The binder covers a largely helical surface, edged by strand and loop, on an ArsR family transcriptional regulator from Halobellus. Glutamates and an arginine give this patch its charges, with a glutamine and a tryptophan further along. The binder is a 114-residue nanobody.

Target sequence: MGDSRDESVPFDRSSGIEKPQQLRNDQVYRGLGSTRRRRLLHVLRERQECTVDELAGALAQWDDAGGERSTDEQKRVQIKLVHTDLPLLAEAGIVGYDRESEIVRSEPLHPLLDAVISRSVDPDTAP

Starting nanobody: QVQLVESGGGLVQVGGSLRLSCVVSGSILGLWFIGWYRQAPGKRREMVADISYNGRTKYAGSVKGRFTISRDNAKKTSYLQMNNVKPEDTGVYYCRLLLPRTYWGQGTQVTVSS

Predicted starting complex, target first:
Amino acid sequence: MGDSRDESVPFDRSSGIEKPQQLRNDQVYRGLGSTRRRRLLHVLRERQECTVDELAGALAQWDDAGGERSTDEQKRVQIKLVHTDLPLLAEAGIVGYDRESEIVRSEPLHPLLDAVISRSVDPDTAP
Amino acid sequence: QVQLVESGGGLVQVGGSLRLSCVVSGSILGLWFIGWYRQAPGKRREMVADISYNGRTKYAGSVKGRFTISRDNAKKTSYLQMNNVKPEDTGVYYCRLLLPRTYWGQGTQVTVSS
Repeated sequence: MGDSRDESVPFDRSSGIEKPQQLRNDQVYRGLGSTRRRRLLHVLRERQECTVDELAGALAQWDDAGGERSTDEQKRVQIKLVHTDLPLLAEAGIVGYDRESEIVRSEPLHPLLDAVISRSVDPDTAP
Repeated sequence: QVQLVESGGGLVQVGGSLRLSCVVSGSILGLWFIGWYRQAPGKRREMVADISYNGRTKYAGSVKGRFTISRDNAKKTSYLQMNNVKPEDTGVYYCRLLLPRTYWGQGTQVTVSS
């Protein structure tokens, strides 16, 4: 039985050492199985912390395919983030998501997973 | 084609102020994360400040309280207000558009003299 329930939420207690369970956690791989979620994680890891609105905006204009970025597209992305992506990533333990403040935080990630995210979304390596 | 052009660099005395501008041109909507980096002679390029479309900012510890980053989305411009400058602020200042792709400006020289 873990006793971490009573500890204050210090960010540094899990830093530096990859979480030993991440590479064996099916939820982590489900989280990484979507291009949108990998892009989300890339933005978040560069910033460490974003609002949901910031993430939705970044994702909505990612491909620049629209050239016509609109409030409607950002709202559609935000709905997917709030109802699907962020809960899934938070359950996997790879983001912190506070629904009340709408703040999303990067959690420490195993270097191999970090590399997968970077390689799969890097504009310099995308076709 | 996206281009970033910095301006406003120059010579400034220790304790003085200088305002840098970065104008983004080209067919890109939204400047979600735009930032300023600097490179002193013989050193690697380091982050100074960045700002999101919504105005959220981050600063390097060495410039907190002295530098202020801002943006004008209508003009596609970011500003870096440098106050109380120090000799260690000398260097070439680059603006960077981070997402969806990384774009860099050509840089503007800031020289702090005593």

Nothing here is measured at the bench: structures and binding outcomes alike are model predictions. Residues are numbered sequentially along each chain, not by an antibody scheme. Every change is made in the binder, and each trial builds on and is compared with the best design so far.

Trial 1. What does L29→T in CDR1 do?

Result: The variant ranks higher, and T29 is kept. Leucine rests against the target's E68 and R69, whereas threonine only grazes the loop from A65 to E68. Binder W32 also loses contact with target Q61. A small polar residue may suit this glycine-rich loop, though the contacts do not clearly explain the gain.

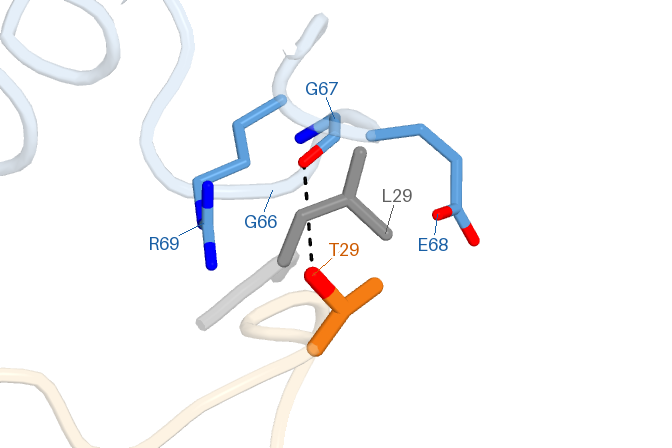
L29→T beside target G66, G67, E68 and R69, with the old side chain gray, the new one orange and target residues blue. These views use one predicted model apiece and draw its polar contacts as dashes; the text follows the consensus of the predictions, so the two can differ.

Trial 2. How do D50→F in CDR2 and R101→F in CDR3 fare together?

Result: The pair ranks far lower, with no reliably predicted complex. D50 forms a salt bridge with target R47, and R101 lies against target P123. Losing the charge pair is a plausible cause, but neither change is tried alone.

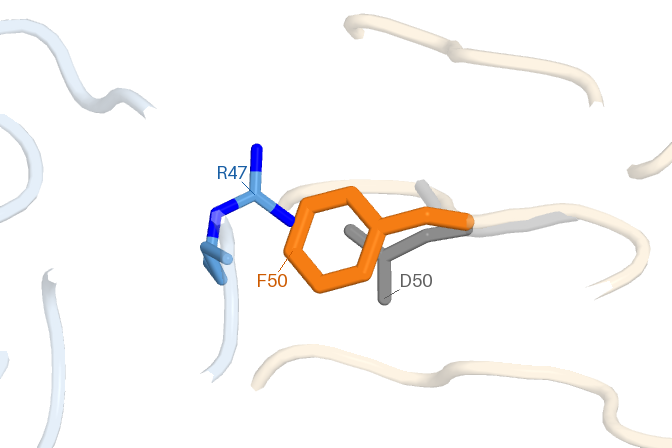
D50→F near target R47, overlaid on the earlier pose.

Trial 3. What follows from S52→W in CDR2?

Result: It underperforms in silico by a wide margin, and its placement becomes uncertain. Serine sits against target E54 and hydrogen-bonds to it. Tryptophan removes the hydroxyl and probably needs more room than the site offers.

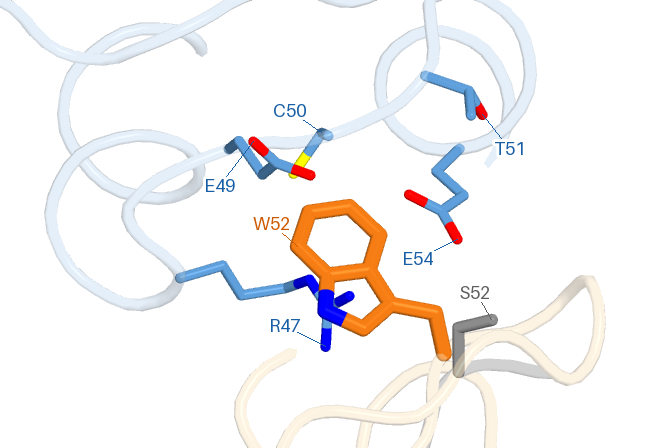
S52→W overlaid on the earlier pose, with target R47, E49, C50, T51 and E54.

Trial 4. What is the effect of P100→S in CDR3?

Result: This design ranks lower and has no dependable binding mode. Proline lies against target W62, a favorable pairing of a nonpolar ring with an aromatic one. Serine probably weakens that contact and loosens the loop.

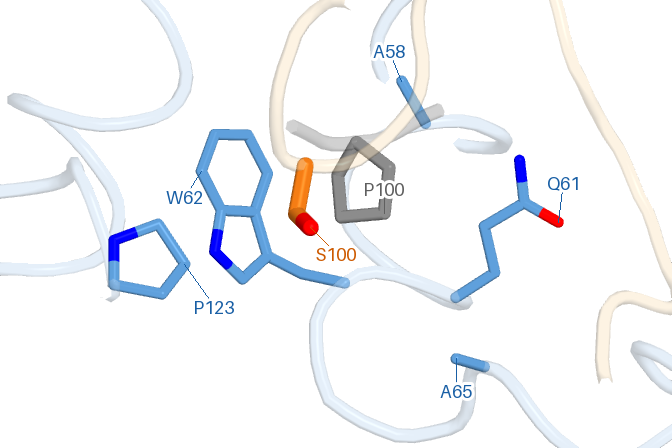
P100→S with target A58, Q61, W62, A65 and P123.

Trial 5. How does T102→P in CDR3 compare?

Result: It ranks lower, and the model cannot settle on a complex. Threonine only brushes target E46, so the contacts explain little. Proline may distort the backbone at the base of the loop.

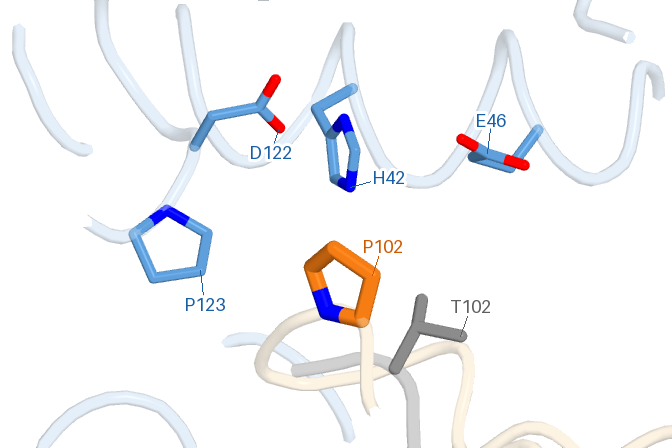
T102→P with target H42, E46, D122 and P123.

Trial 6. What happens with S52→Q in CDR2?

Result: The ranking falls far below the best design so far, and the docking is unresolved. Glutamine can donate hydrogen bonds, yet like tryptophan it fails to replace serine beside target E54. Together, the two trials suggest that the donor here must be short.

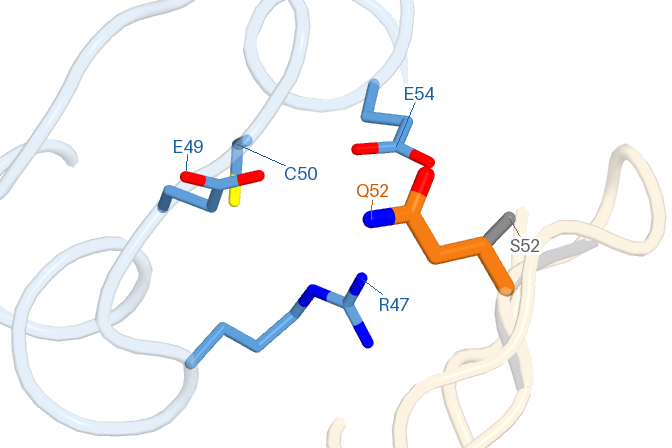
S52→Q overlaid on the earlier pose, with target R47, E49, C50 and E54.

Trial 7. What comes of combining I28→P and T29→L in CDR1?

Result: The pair ranks about level and is not kept. I28 only skims target A65, while P28 settles against G66 and G67. The restored leucine gives up threonine's light loop contacts, and binder L99 gains contact with target V43. These gains and losses may cancel.

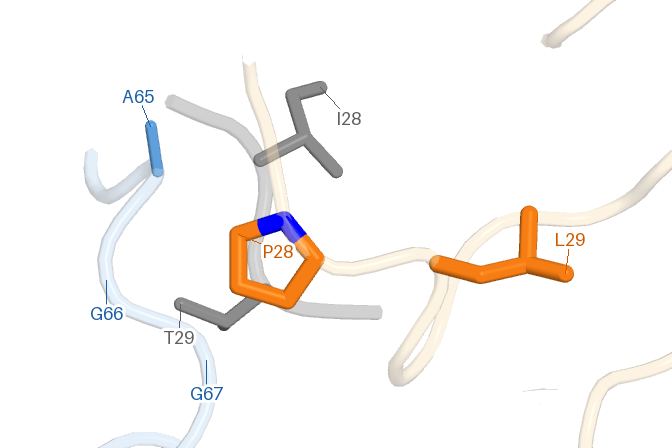
I28→P and T29→L near target A65, G66 and G67, with the old binder overlaid on the new pose.

Trial 8. Where does T102→N in CDR3 leave the design?

Result: It underperforms in silico, with no trustworthy placement. Threonine's faint contact with target E46 again explains little. Since proline and asparagine both do worse, its branched side chain may help support the loop's shape.

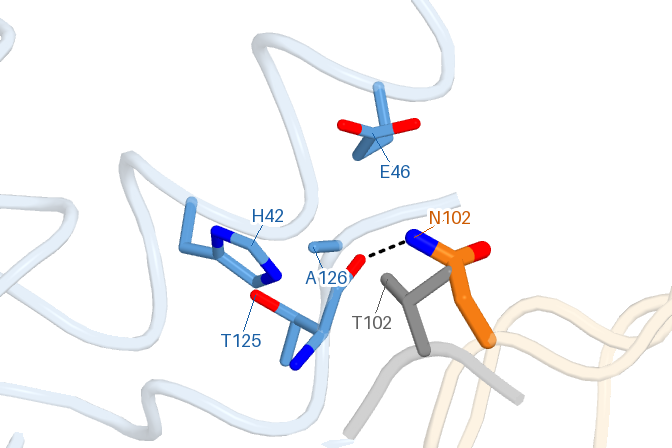
T102→N with target H42, E46, T125 and A126.

Trial 9. How does the binder respond to F33→V in CDR1 with R56→Y in CDR2?

Result: It ranks far lower, and its orientation is left in doubt. F33 lies against target R47, E54 and A58. R56 forms salt bridges with target E49 and E54, despite sitting near the like-charged R47. Valine offers less surface and tyrosine has no charge, so either change could be responsible.

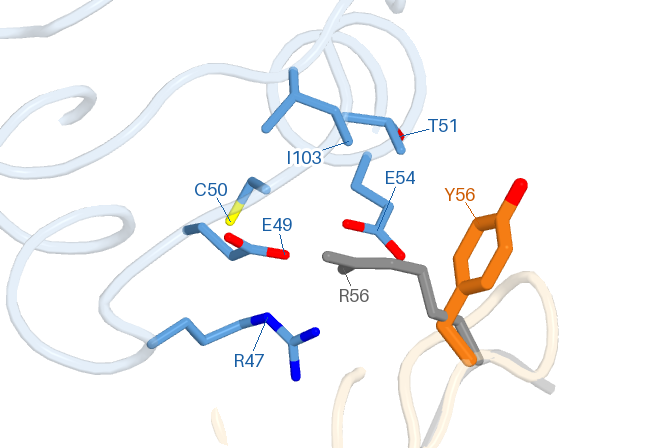
R56→Y overlaid on the earlier pose, with target R47, E49, C50, T51, E54 and I103.

Trial 10. What does R96→L in CDR3 do?

Result: The variant underperforms heavily in silico and yields no convincing complex. Arginine holds target E46 through both a salt bridge and a hydrogen bond to its backbone. Leucine's side chain can make neither, which probably accounts for the drop.

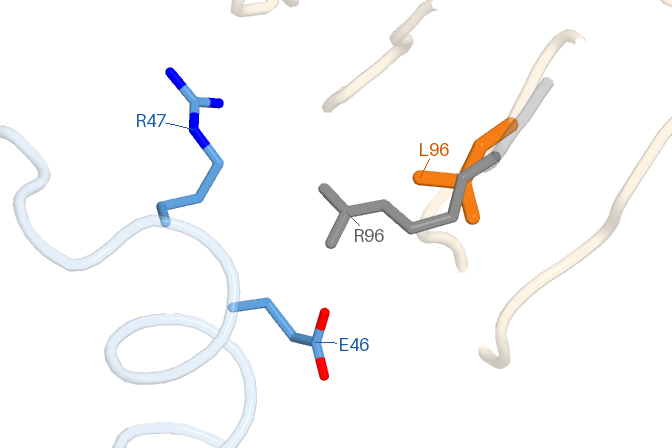
R96→L with target E46 and R47.

Trial 11. What is the effect of F33→K in CDR1?

Result: It ranks far lower, with no clear position on the target. Lysine could in principle pair with target E54, but it removes the ring that covers R47, E54 and A58 and may bring a positive charge close to R47. The site appears to prefer a broad, uncharged side chain.

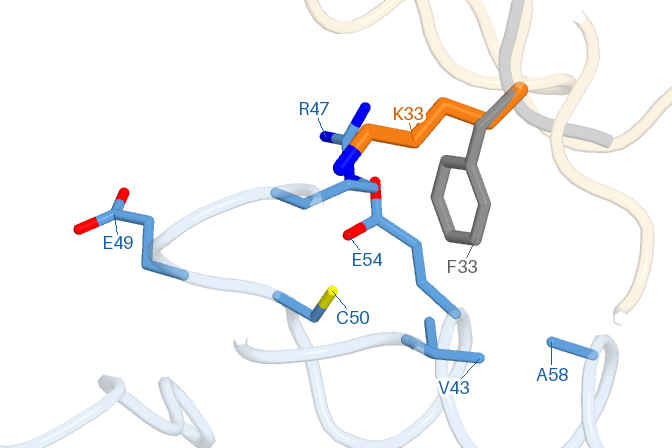
F33→K overlaid on the earlier pose, with target V43, R47, E49, C50, E54 and A58.

Trial 12. How does K58→I in CDR2 fare?

Result: It outperforms the best design so far in silico, and I58 is carried forward. Lysine hydrogen-bonds to the backbone of target R47 but puts like charges close together. Isoleucine simply nestles against R47, and binder D50 also gains close contact with that arginine. Relief of repulsion probably outweighs the lost hydrogen bond and the loss of binder R101's contact with target P123.

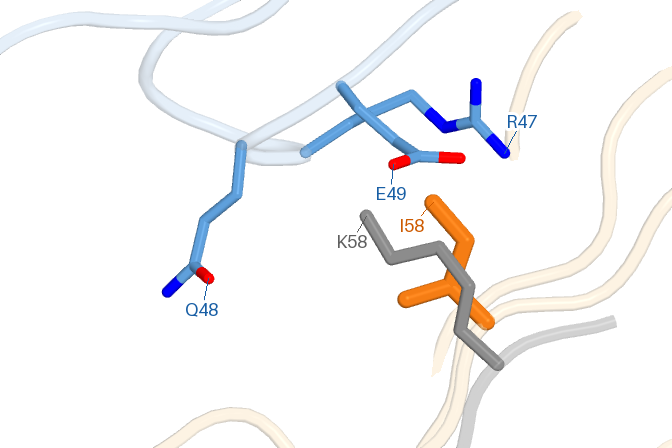
K58→I with target R47, Q48 and E49.

Trial 13. What does F33→K do with I58 in place?

Result: Once more it ranks far lower, and no reliable complex emerges. F33 here contacts target V43, R47, E54 and A58. Removing the lysine at 58 does not make one acceptable at 33, which supports the case for the ring.

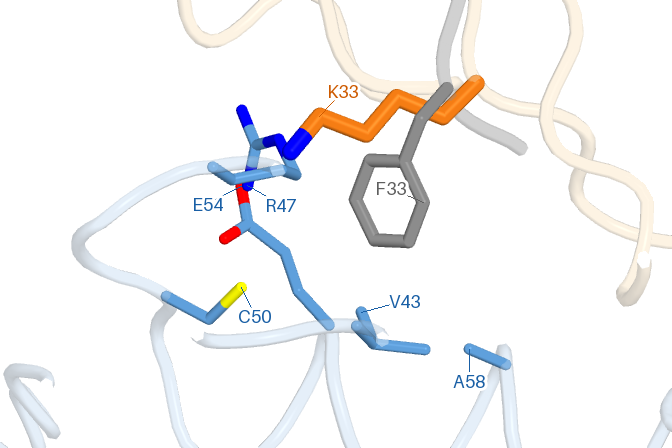
F33→K overlaid on the earlier pose, with target V43, R47, C50, E54 and A58.

Trial 14. What follows from G30→N in CDR1 together with L99→A in CDR3?

Result: The pair ranks far higher, and both changes are kept. Neither G30 nor L99 has a consistent target contact at this stage, but N30 and A99 each hydrogen-bond to target Q61 through their own backbone. Binder W32 now lies against target E54 and A58 and hydrogen-bonds to the backbone of G57. Meanwhile, binder F33 loses V43 and A58, and R56 loses its salt bridge with E54. The loops seem to seat better on the helix, though the credit cannot be divided between the changes.

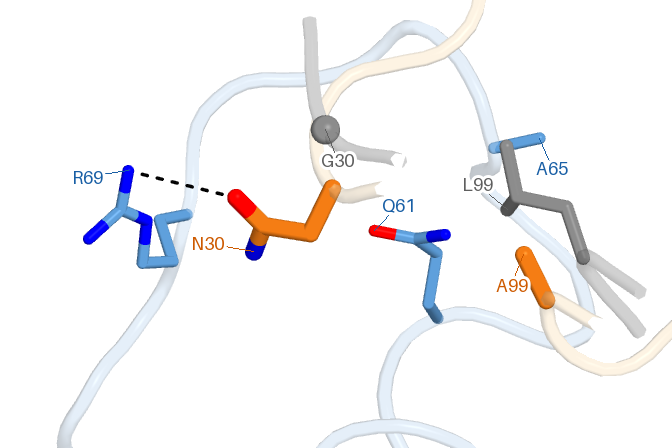
G30→N and L99→A with target Q61, A65 and R69.

Trial 15. How does I51→V in CDR2 compare?

Result: It ranks lower. Either side chain only grazes target R47, so the effect is probably indirect. Binder T29 loses its hydrogen bond to the backbone of target G67, and W32 loses contact with E54. N30 trades its backbone bond to Q61 for other hydrogen bonds to Q61 and the A65 backbone, while R56 regains its salt bridge with E54. This mixed exchange does not clearly explain the drop.

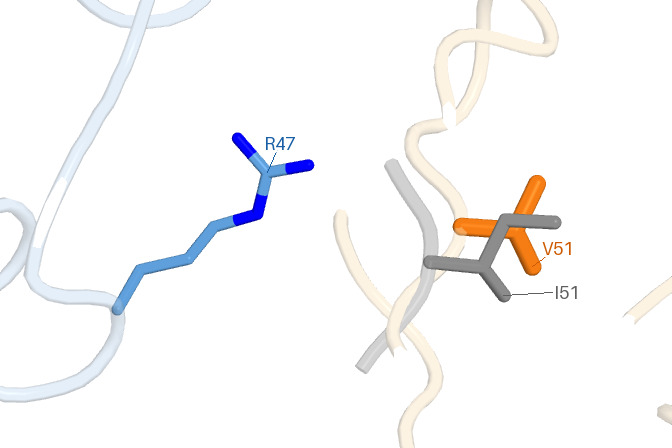
I51→V near target R47.

Trial 16. What comes of W32→S in CDR1 with P100→W in CDR3?

Result: The combination underperforms in silico, and the binder shifts. S32 keeps none of tryptophan's contacts with target E54, G57 and A58. Where P100 fits against target A58, Q61 and W62, W100 meets R39 and makes a backbone-to-backbone hydrogen bond with A58. Binder T29 moves to target W62, and L31 to G57 and Q74, but hydrogen bonds from T29, N30 and N54 to target G67, Q61 and D53, respectively, disappear. Either change could drive this rearrangement.

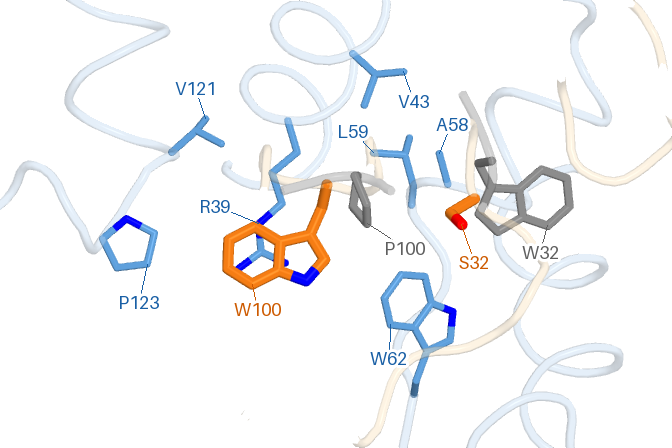
W32→S and P100→W with target R39, V43, A58, L59, W62, V121 and P123.

The best design overall is that of trial 14, carrying L29→T, G30→N, K58→I and L99→A. It ranks far higher than the start, and its interface is predicted with confidence.

Final sequence: QVQLVESGGGLVQVGGSLRLSCVVSGSITNLWFIGWYRQAPGKRREMVADISYNGRTIYAGSVKGRFTISRDNAKKTSYLQMNNVKPEDTGVYYCRLLAPRTYWGQGTQVTVSS

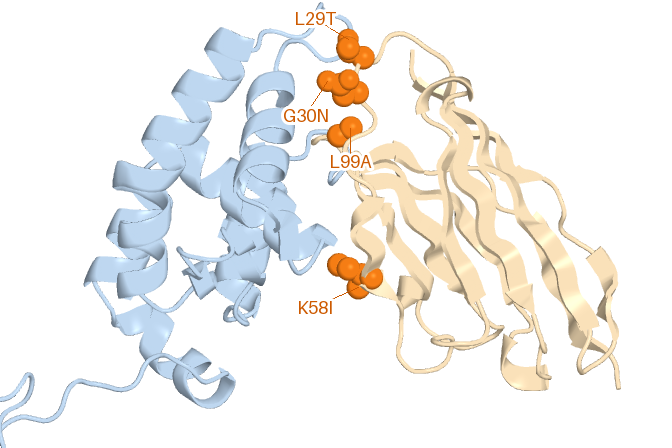
The final complex, with the target pale blue, the binder pale orange and side chains that differ from the start as orange spheres.

Against this target, the predictions favor matched charges around E46, R47 and E49. Binder R96 pairs with E46, and D50 and R56 pair with R47 and E49, although those two are only changed alongside other residues. Target R47 also appears to prefer uncharged cover, from an aromatic ring at binder position 33 and a nonpolar side chain at 58. Target E54 calls for a short hydrogen-bond donor at 52, joined by binder N54.

Further along, the favored design places W32 over target G57 and A58, and P100 against W62. The backbones of N30 and A99 meet target Q61, while the small, polar T29 hydrogen-bonds to the backbone of the A65–G67 loop.

The predictions argue against lysine at 33 or 58, larger side chains at 52, leucine at 96 and serine at 100. They also favor keeping I51 and T102, which hardly contact the target but may support the loops that do.